Designing a minibinder against a Thiohalocapsa response regulator

The site on this Thiohalocapsa response regulator posed a problem of mixed chemistry. Hydrophobic side chains, exposed backbone and several positive charges lay close together, and a binder had to cover them while replacing the hydrogen bonds that buried polar groups would otherwise make with water. All structures and binding effects described here came from a prediction model, not from laboratory measurement.

Target sequence: MTEEQPVVLIADDSITNLHVLNNILRPHYHVKATRSGLRAVEIAVRDQPKAVLLDVMMPDLDGPDVCRRIKSQPGLEHTPVLFVTGSADDKVTTLCRAAGGAAVLTKPVDPKRLLAAVADLIATAAVADSTPGG

Starting minibinder, 87 residues: PISFEELRRLVQAATEEELERFIDISVRFVRRGEVDTRDPKAAAKFFVFFGFIEERGLSLEEAARFFSERDERLGRAARALLRRLAQ

Predicted structure:
Amino acid sequence: MTEEQPVVLIADDSITNLHVLNNILRPHYHVKATRSGLRAVEIAVRDQPKAVLLDVMMPDLDGPDVCRRIKSQPGLEHTPVLFVTGSADDKVTTLCRAAGGAAVLTKPVDPKRLLAAVADLIATAAVADSTPGG
Amino acid sequence: PISFEELRRLVQAATEEELERFIDISVRFVRRGEVDTRDPKAAAKFFVFFGFIEERGLSLEEAARFFSERDERLGRAARALLRRLAQ
């Protein structure tokens, strides 16, 4: 059996934040992690993750720009993107949603809430792909 | 916050093969910005090691000195990493 856990990509410029997210996700997912927005786009193209978790603020390419670049790639247009941010005021939420983000969570993340959000987004994407055509 | 004792315990429990994989992950991270989590034990050591360094604002050279004074195995791993990066 070649497929086990879905690949989830996480991008955050803090190693400590990546550690927290990896610990929550790794029992259920194959986690790919990076500190770089540009690397996040490269990894998404290479590994075709089932979901992407992005910090909003990264020094090389911010999360909304990462999201737009990922969704512009063939085969990744419908890949769910969840933003994880230190502050989720209306302006941040609007920017994230305009870039195509499916959800925004604030740090510190609640593990149960994070896992539920990721699972729901992946399941929704899978159901959409399996809907019978008429 | 990441404690020195947590980091020391993880490295003390590691096999030599696990330490080699930790070093490989660390070199790739420094050079390419990507963290390979396929080996969960090596990835955990990576996150704790670099998280400890990040929280304290240490350079890798400063960290290697700090570790060498306090734990022989961790010091050796940090110096091996620096040696790899100098190549």
């Amino acid at each position: 059996m070649t497929e086990e856990q879905p690949v989830v990509l996480i991008a955050d410029d803090s190693i400590t934040n990546l550690h927290v997210l990896n610990n929550i996700l790794r029992p259920h997912y194959h986690v790919k992690a990076t500190r770089s927005g540009l690397r996040a786009v490269e990894i998404a193209v290479r590994d075709q993750p089932k979901a992407v978790l992005l910090d909003v603020m990264m020094p090389d390419l911010d999360g909304p720009d990462v999201c737009r670049r990922i969704k512009s790639q063939p085969g990744l247009e419908h890949t769910p993107v969840l933003f994880v941010t230190g502050s989720a005021d209306d302006k941040v939420t609007t920017l994230c949603r305009a870039a195509g983000g499916a959800a925004v969570l604030t740090k510190p993340v609640d593990p149960k809430r994070l896992l539920a959000a990721v699972a729901d987004l992946i399941a929704t994407a899978a159901v959409a792909d399996s809907t019978p055509g008429g | 916050p990441i404690s020195f004792e947590e980091l020391r315990r993880l490295v003390q429990a590691a096999t030599e093969e696990e330490l080699e994989r930790f070093i490989d992950i660390s070199v790739r991270f420094v050079r390419r910005g990507e963290v390979d989590t396929r080996d969960p034990k090596a990835a955990a050591k990576f996150f704790v090691f670099f998280g400890f360094i990040e929280e304290r604002g240490l350079s890798l050279e400063e960290a290697a000195r700090f570790f060498s004074e306090r734990d022989e195995r961790l010091g050796r791993a940090a110096r091996a990493l620096l040696r790899r990066l100098a190549q």

Each variant was made from the best design so far, called the working design, and compared with it. All mutations were in the binder.

1. F47L was predicted to bind far worse. In the binder's third helix, F47 had rested against target helix residues L18, H19 and N22. With leucine, the model found no reliable placement for the binder. Leucine is also hydrophobic, so the loss suggested a need for the ring's size or flat shape.

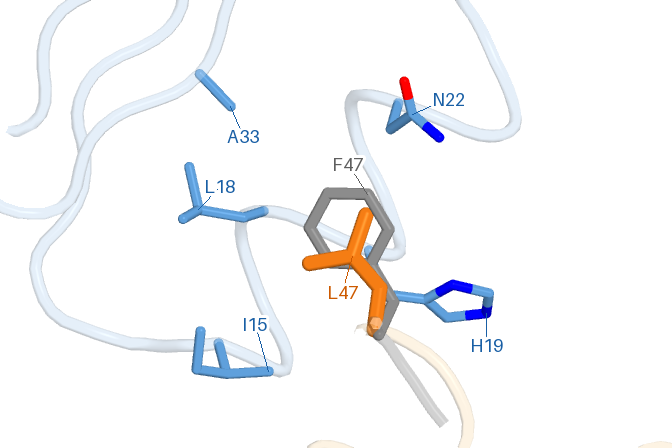
F47L near target I15, L18, H19, N22 and A33, with the old side chain gray, the new one orange and target residues blue. The close-ups each come from a single predicted structure, whose polar contacts are dashed; a bond that most other predictions lack is treated as absent in the text.

2. E34T+E54H made a much poorer predicted binder. The binder's loop residue E34 had formed salt bridges with target R39 and R46, while its E54, in the third helix, had hydrogen-bonded to target S14 and T16. Without the two carboxylates the complex became uncertain, and neither mutation could be blamed separately.

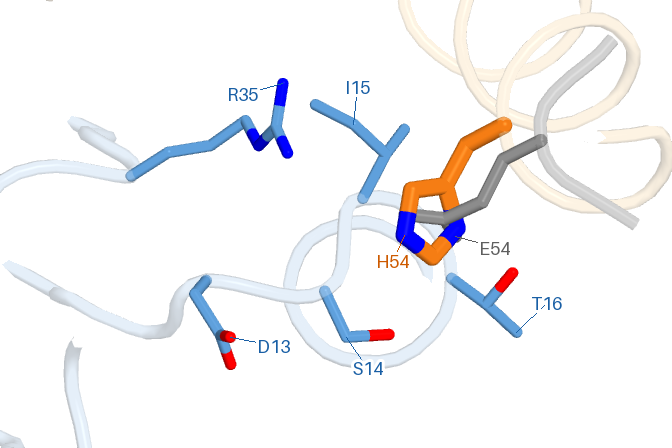
E54H beside target D13, S14, I15, T16 and R35.

3. F50M was inferior by the score. Methionine still touched target I15 from the third helix, as the ring had, but binder T37, R38 and F46 lost their packing against target V31, H30 and I15, respectively. A flexible side chain may have seated the binder less firmly.

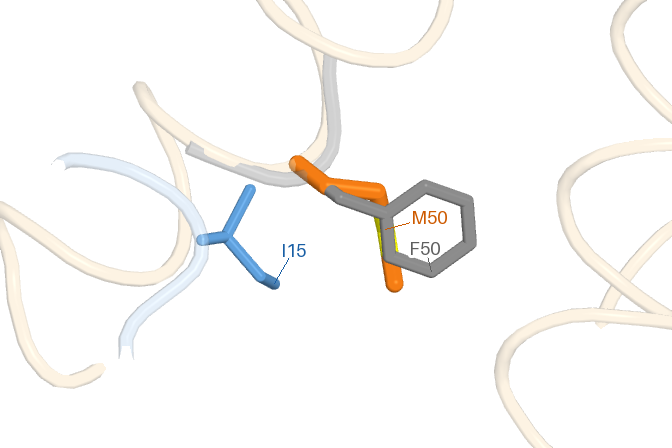
F50M next to target I15.

4. E34H+F47I was far less likely to bind, by the model. It removed both the carboxylate that paired with the target's arginines and the ring that lay against target L18, H19 and N22. No trustworthy arrangement emerged, so new contacts could not be read.

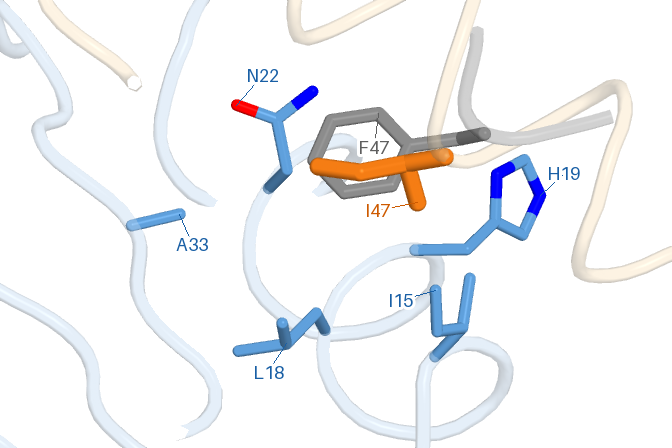
F47I among target I15, L18, H19, N22 and A33.

5. F47I alone was expected to hurt greatly. Even with binder E34 intact, the model could not settle on a complex. Isoleucine, like leucine, apparently could not reproduce the broad face that phenylalanine offered the target helix.

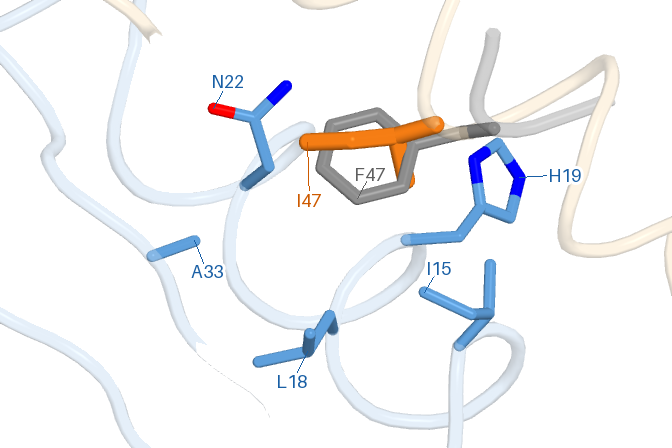
F47I with target I15, L18, H19, N22 and A33.

6. G33Y was predicted to bind much worse. The backbone of this loop glycine had hydrogen-bonded to target T34, and tyrosine left the binder without a dependable position. Its bulky ring may have crowded the target or distorted the loop.

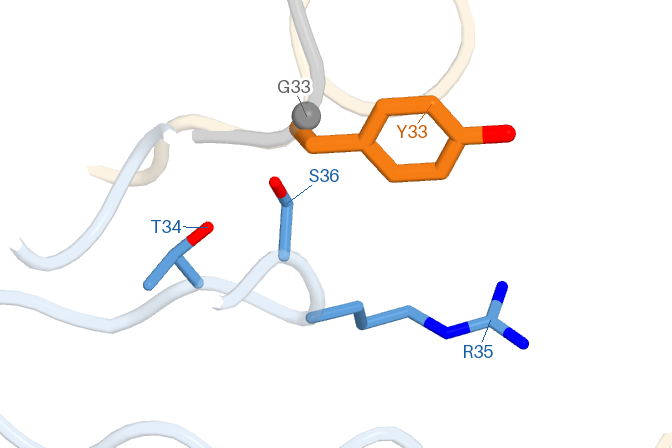
G33Y near target T34, R35 and S36.

7. E54I was far inferior by the score. Besides bonding to target S14 and T16, the glutamate had accepted hydrogen bonds from the backbone of target I15 and T16. These begin a helix, where free amide groups suit a negative partner. Isoleucine cannot cap a helix this way, which probably explained why no convincing complex formed.

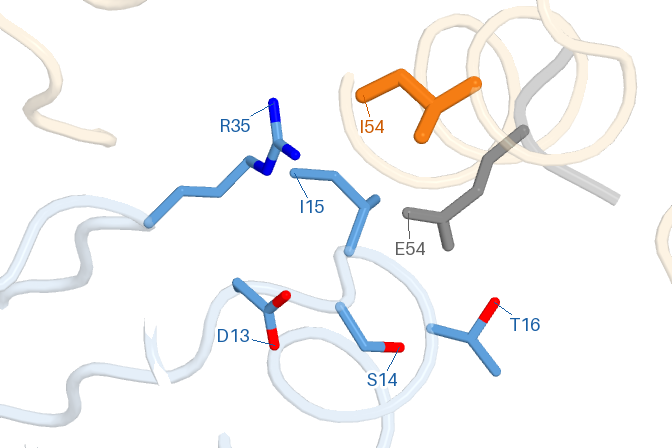
E54I alongside target D13, S14, I15, T16 and R35.

8. A13S was predicted to bind better and entered the working design. Neither alanine nor serine at this first-helix position made lasting contact with the target. Elsewhere, binder R32 came near the similarly charged target R46, hardly an advantage. The contacts did not explain the gain.

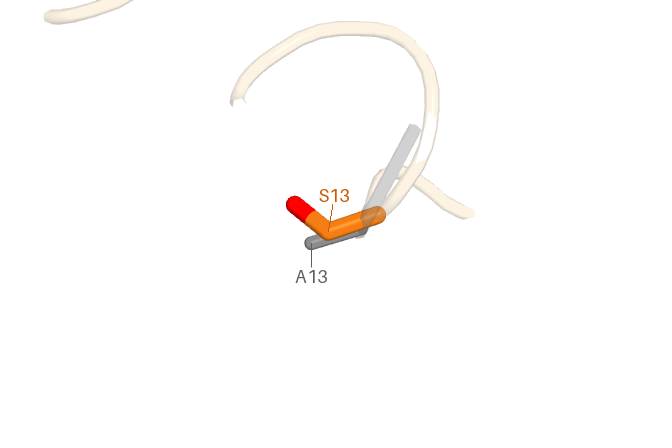
A13S, with no target residue close enough to be drawn.

9. E34A+F47N gave a far poorer predicted binder. In the working design, E34 had paired with target K32 as well as R39 and R46. Alanine offered no charge, and asparagine put a small polar group where the binder's F47 ring had been. The binding mode became uncertain, with either mutation a plausible cause.

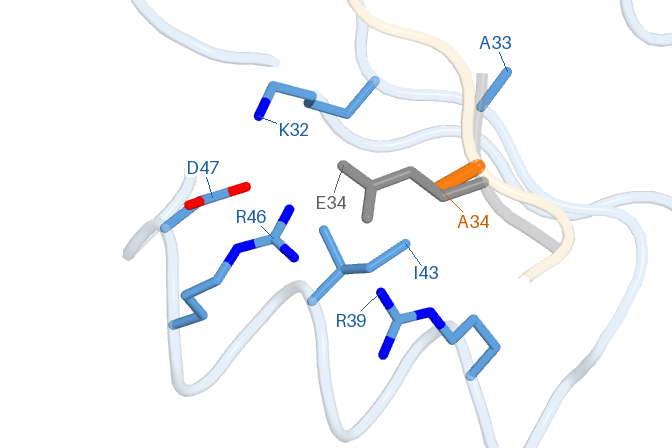
E34A, laid onto the earlier design's pose, with target K32, A33, R39, I43, R46 and D47.

10. E34N by itself made binding much less likely, by the model. Asparagine held no stable contact, giving up the salt bridges and the packing against target I43. Binder D36 also let go of target H30 and K32. Glutamate's charge and reach thus seemed to anchor the loop, despite the nearby negative charge of target D47.

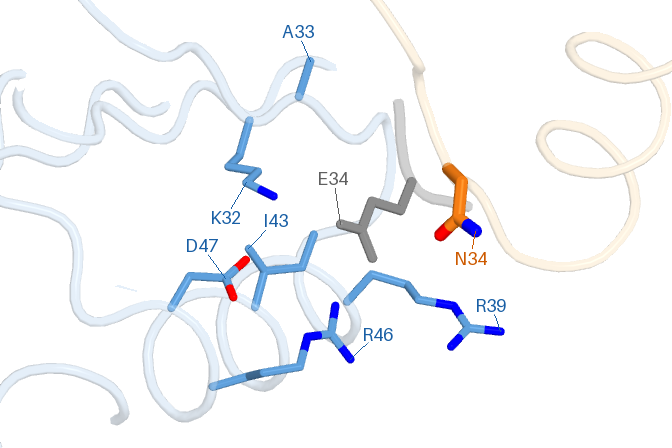
E34N near target K32, A33, R39, I43, R46 and D47.

11. D36W was expected to hurt badly. This loop aspartate had made a hydrogen bond to target H30 and a salt bridge to target K32. With tryptophan, the binder could not be placed with any certainty, perhaps through lost charge, added bulk or both.

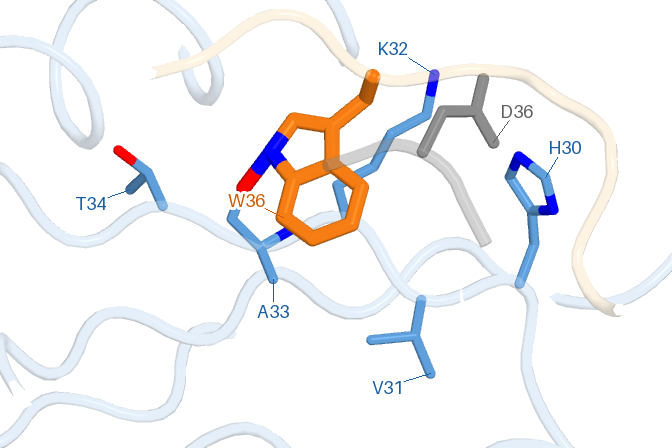
D36W beside target H30, V31, K32, A33 and T34.

12. F50R was predicted to bind far worse. Arginine still lay against target I15 but brought positive charge close to target R35. Although binder E54 gained a salt bridge to that residue, binder E34 and D36 lost theirs to target K32, and D36 lost its bond to target H30. Repulsion and a charged group on a hydrophobic patch probably outweighed the new pairing.

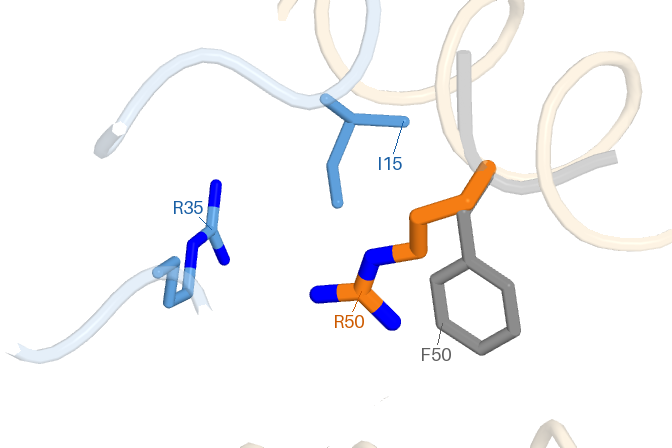
F50R with target I15 and R35.

13. F47L+F50H was greatly inferior by the score. Phenylalanines that had covered the target helix around I15 and L18 were both replaced, and no clear complex remained. Since F47L had been very damaging alone, this variant said little about the histidine.

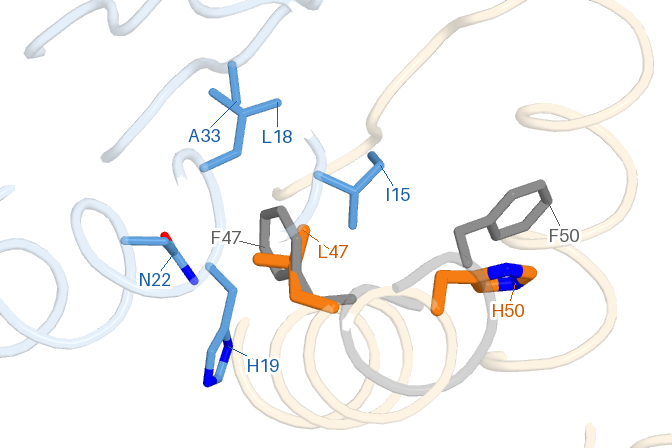
F47L+F50H near target I15, L18, H19, N22 and A33.

14. F47H produced a much poorer predicted binder. The packing against target L18, H19 and N22 gave way to an unresolved interface. Histidine is flat and aromatic but smaller and more polar than phenylalanine, suggesting that this position needed a ring that was also large and hydrophobic.

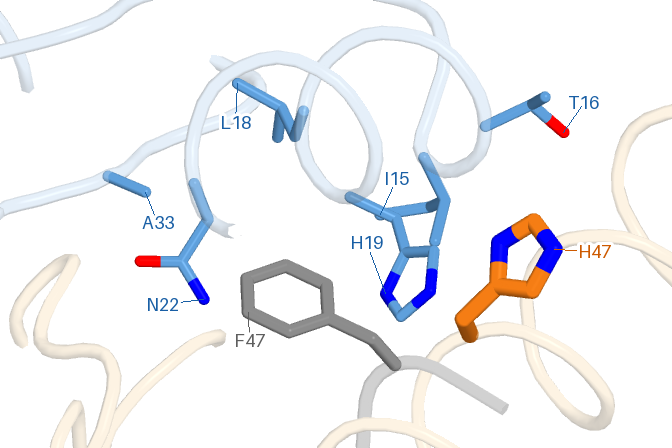
F47H among target I15, T16, L18, H19, N22 and A33.

15. V35L was more likely to bind, by the model, and joined A13S in the working design. Like valine, leucine at this loop position made a backbone-to-backbone hydrogen bond with target A33 and nestled against it. The longer side chain may have fitted more snugly, though the unchanged contacts could not establish this.

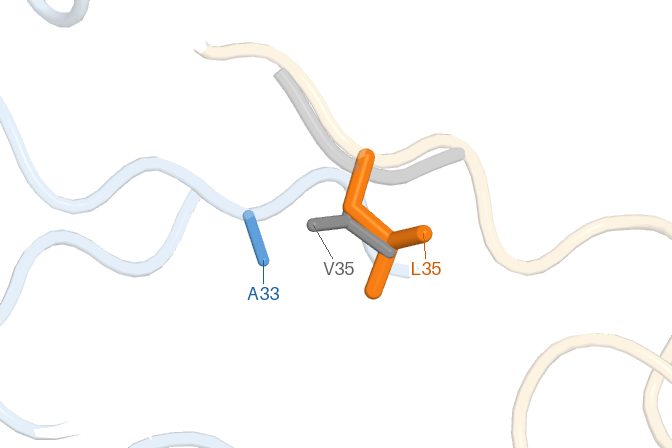
V35L next to target A33.

16. R32D left predicted binding about the same and was not kept. Reversing this second-helix charge removed a like-charge pairing with target R46, and binder D36 gained packing against target K32. The hydrogen bond to target R39 survived because it used the binder's backbone, which may be why the side chain mattered little.

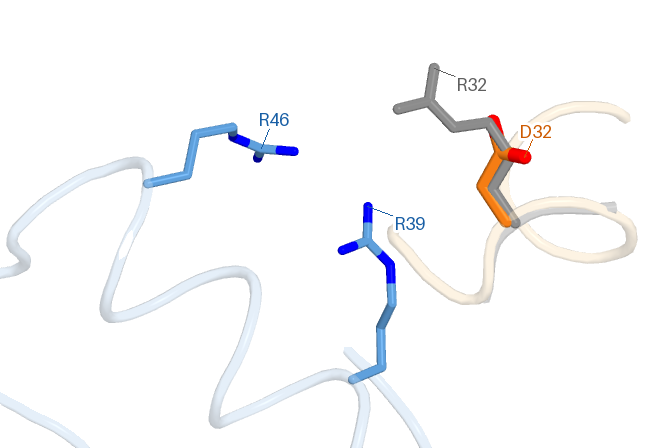
R32D near target R39 and R46.

17. R32Q+G33D was predicted to bind better, and both mutations were kept. Binder Q32 retained the backbone bond to target R39 without placing positive charge near target R46. Binder D33 preserved glycine's backbone bond to target T34, added hydrogen bonds to T34 and the backbone of target R35, and lay against R35 in a salt bridge. Glycine was therefore not essential. The aspartate's contacts offered a plausible explanation for the gain, but neither mutation was tested alone.

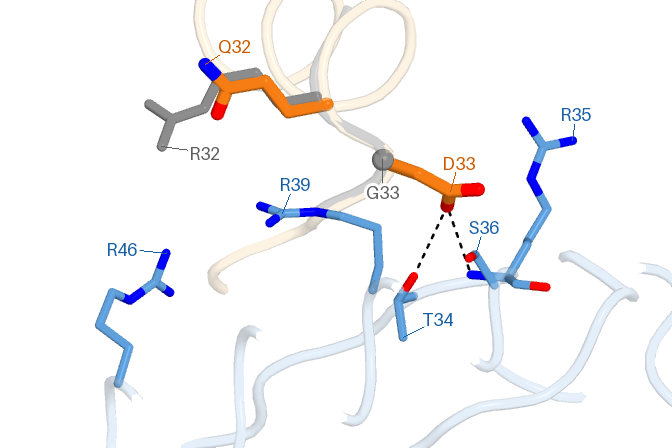
R32Q+G33D with target T34, R35, S36, R39 and R46.

The best design overall carried A13S+R32Q+G33D+V35L. It was predicted to bind far better than the starting design, and its interface was modelled with confidence.

Final sequence: PISFEELRRLVQSATEEELERFIDISVRFVRQDELDTRDPKAAAKFFVFFGFIEERGLSLEEAARFFSERDERLGRAARALLRRLAQ

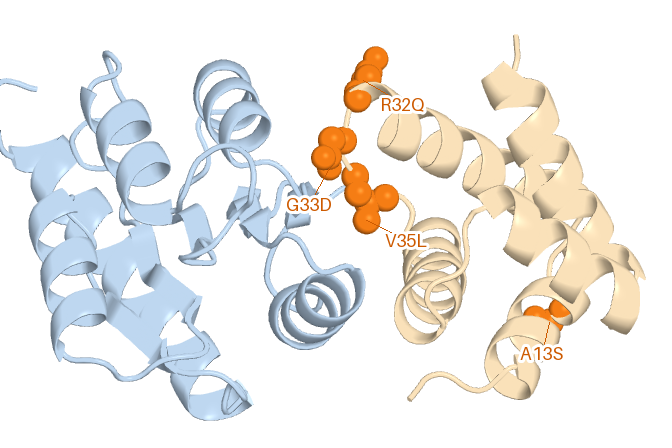
The whole final complex, with the target pale blue, the binder pale orange and side chains that differ from the start as orange spheres.

On the binder's third helix, the predictions favored phenylalanine at position 47, against target L18, H19 and N22, and at position 50, where it joined binder F29 and F46 around target I15. Aliphatic side chains or histidine at 47 fared very poorly, and at 50 methionine was costly and arginine more so. Glutamate was preferred at 54, where it capped the target helix.

In the binder's loop, the predictions favored acidic side chains facing the target's positive ones: E34 toward target R39 and R46, D36 toward target K32 and, in combination with binder Q32, D33 toward target R35. Leucine was preferred over valine at binder position 35, whose backbone, with that of binder T37, paired with the target strand at A33 and V31. Binder position 32 tolerated either charge, and serine at 13 was favored for no evident reason. The changes to avoid, by the model, were bulky aromatics at binder positions 33 and 36, loss of the carboxylates at 34 and 54, and positive charge near target R35.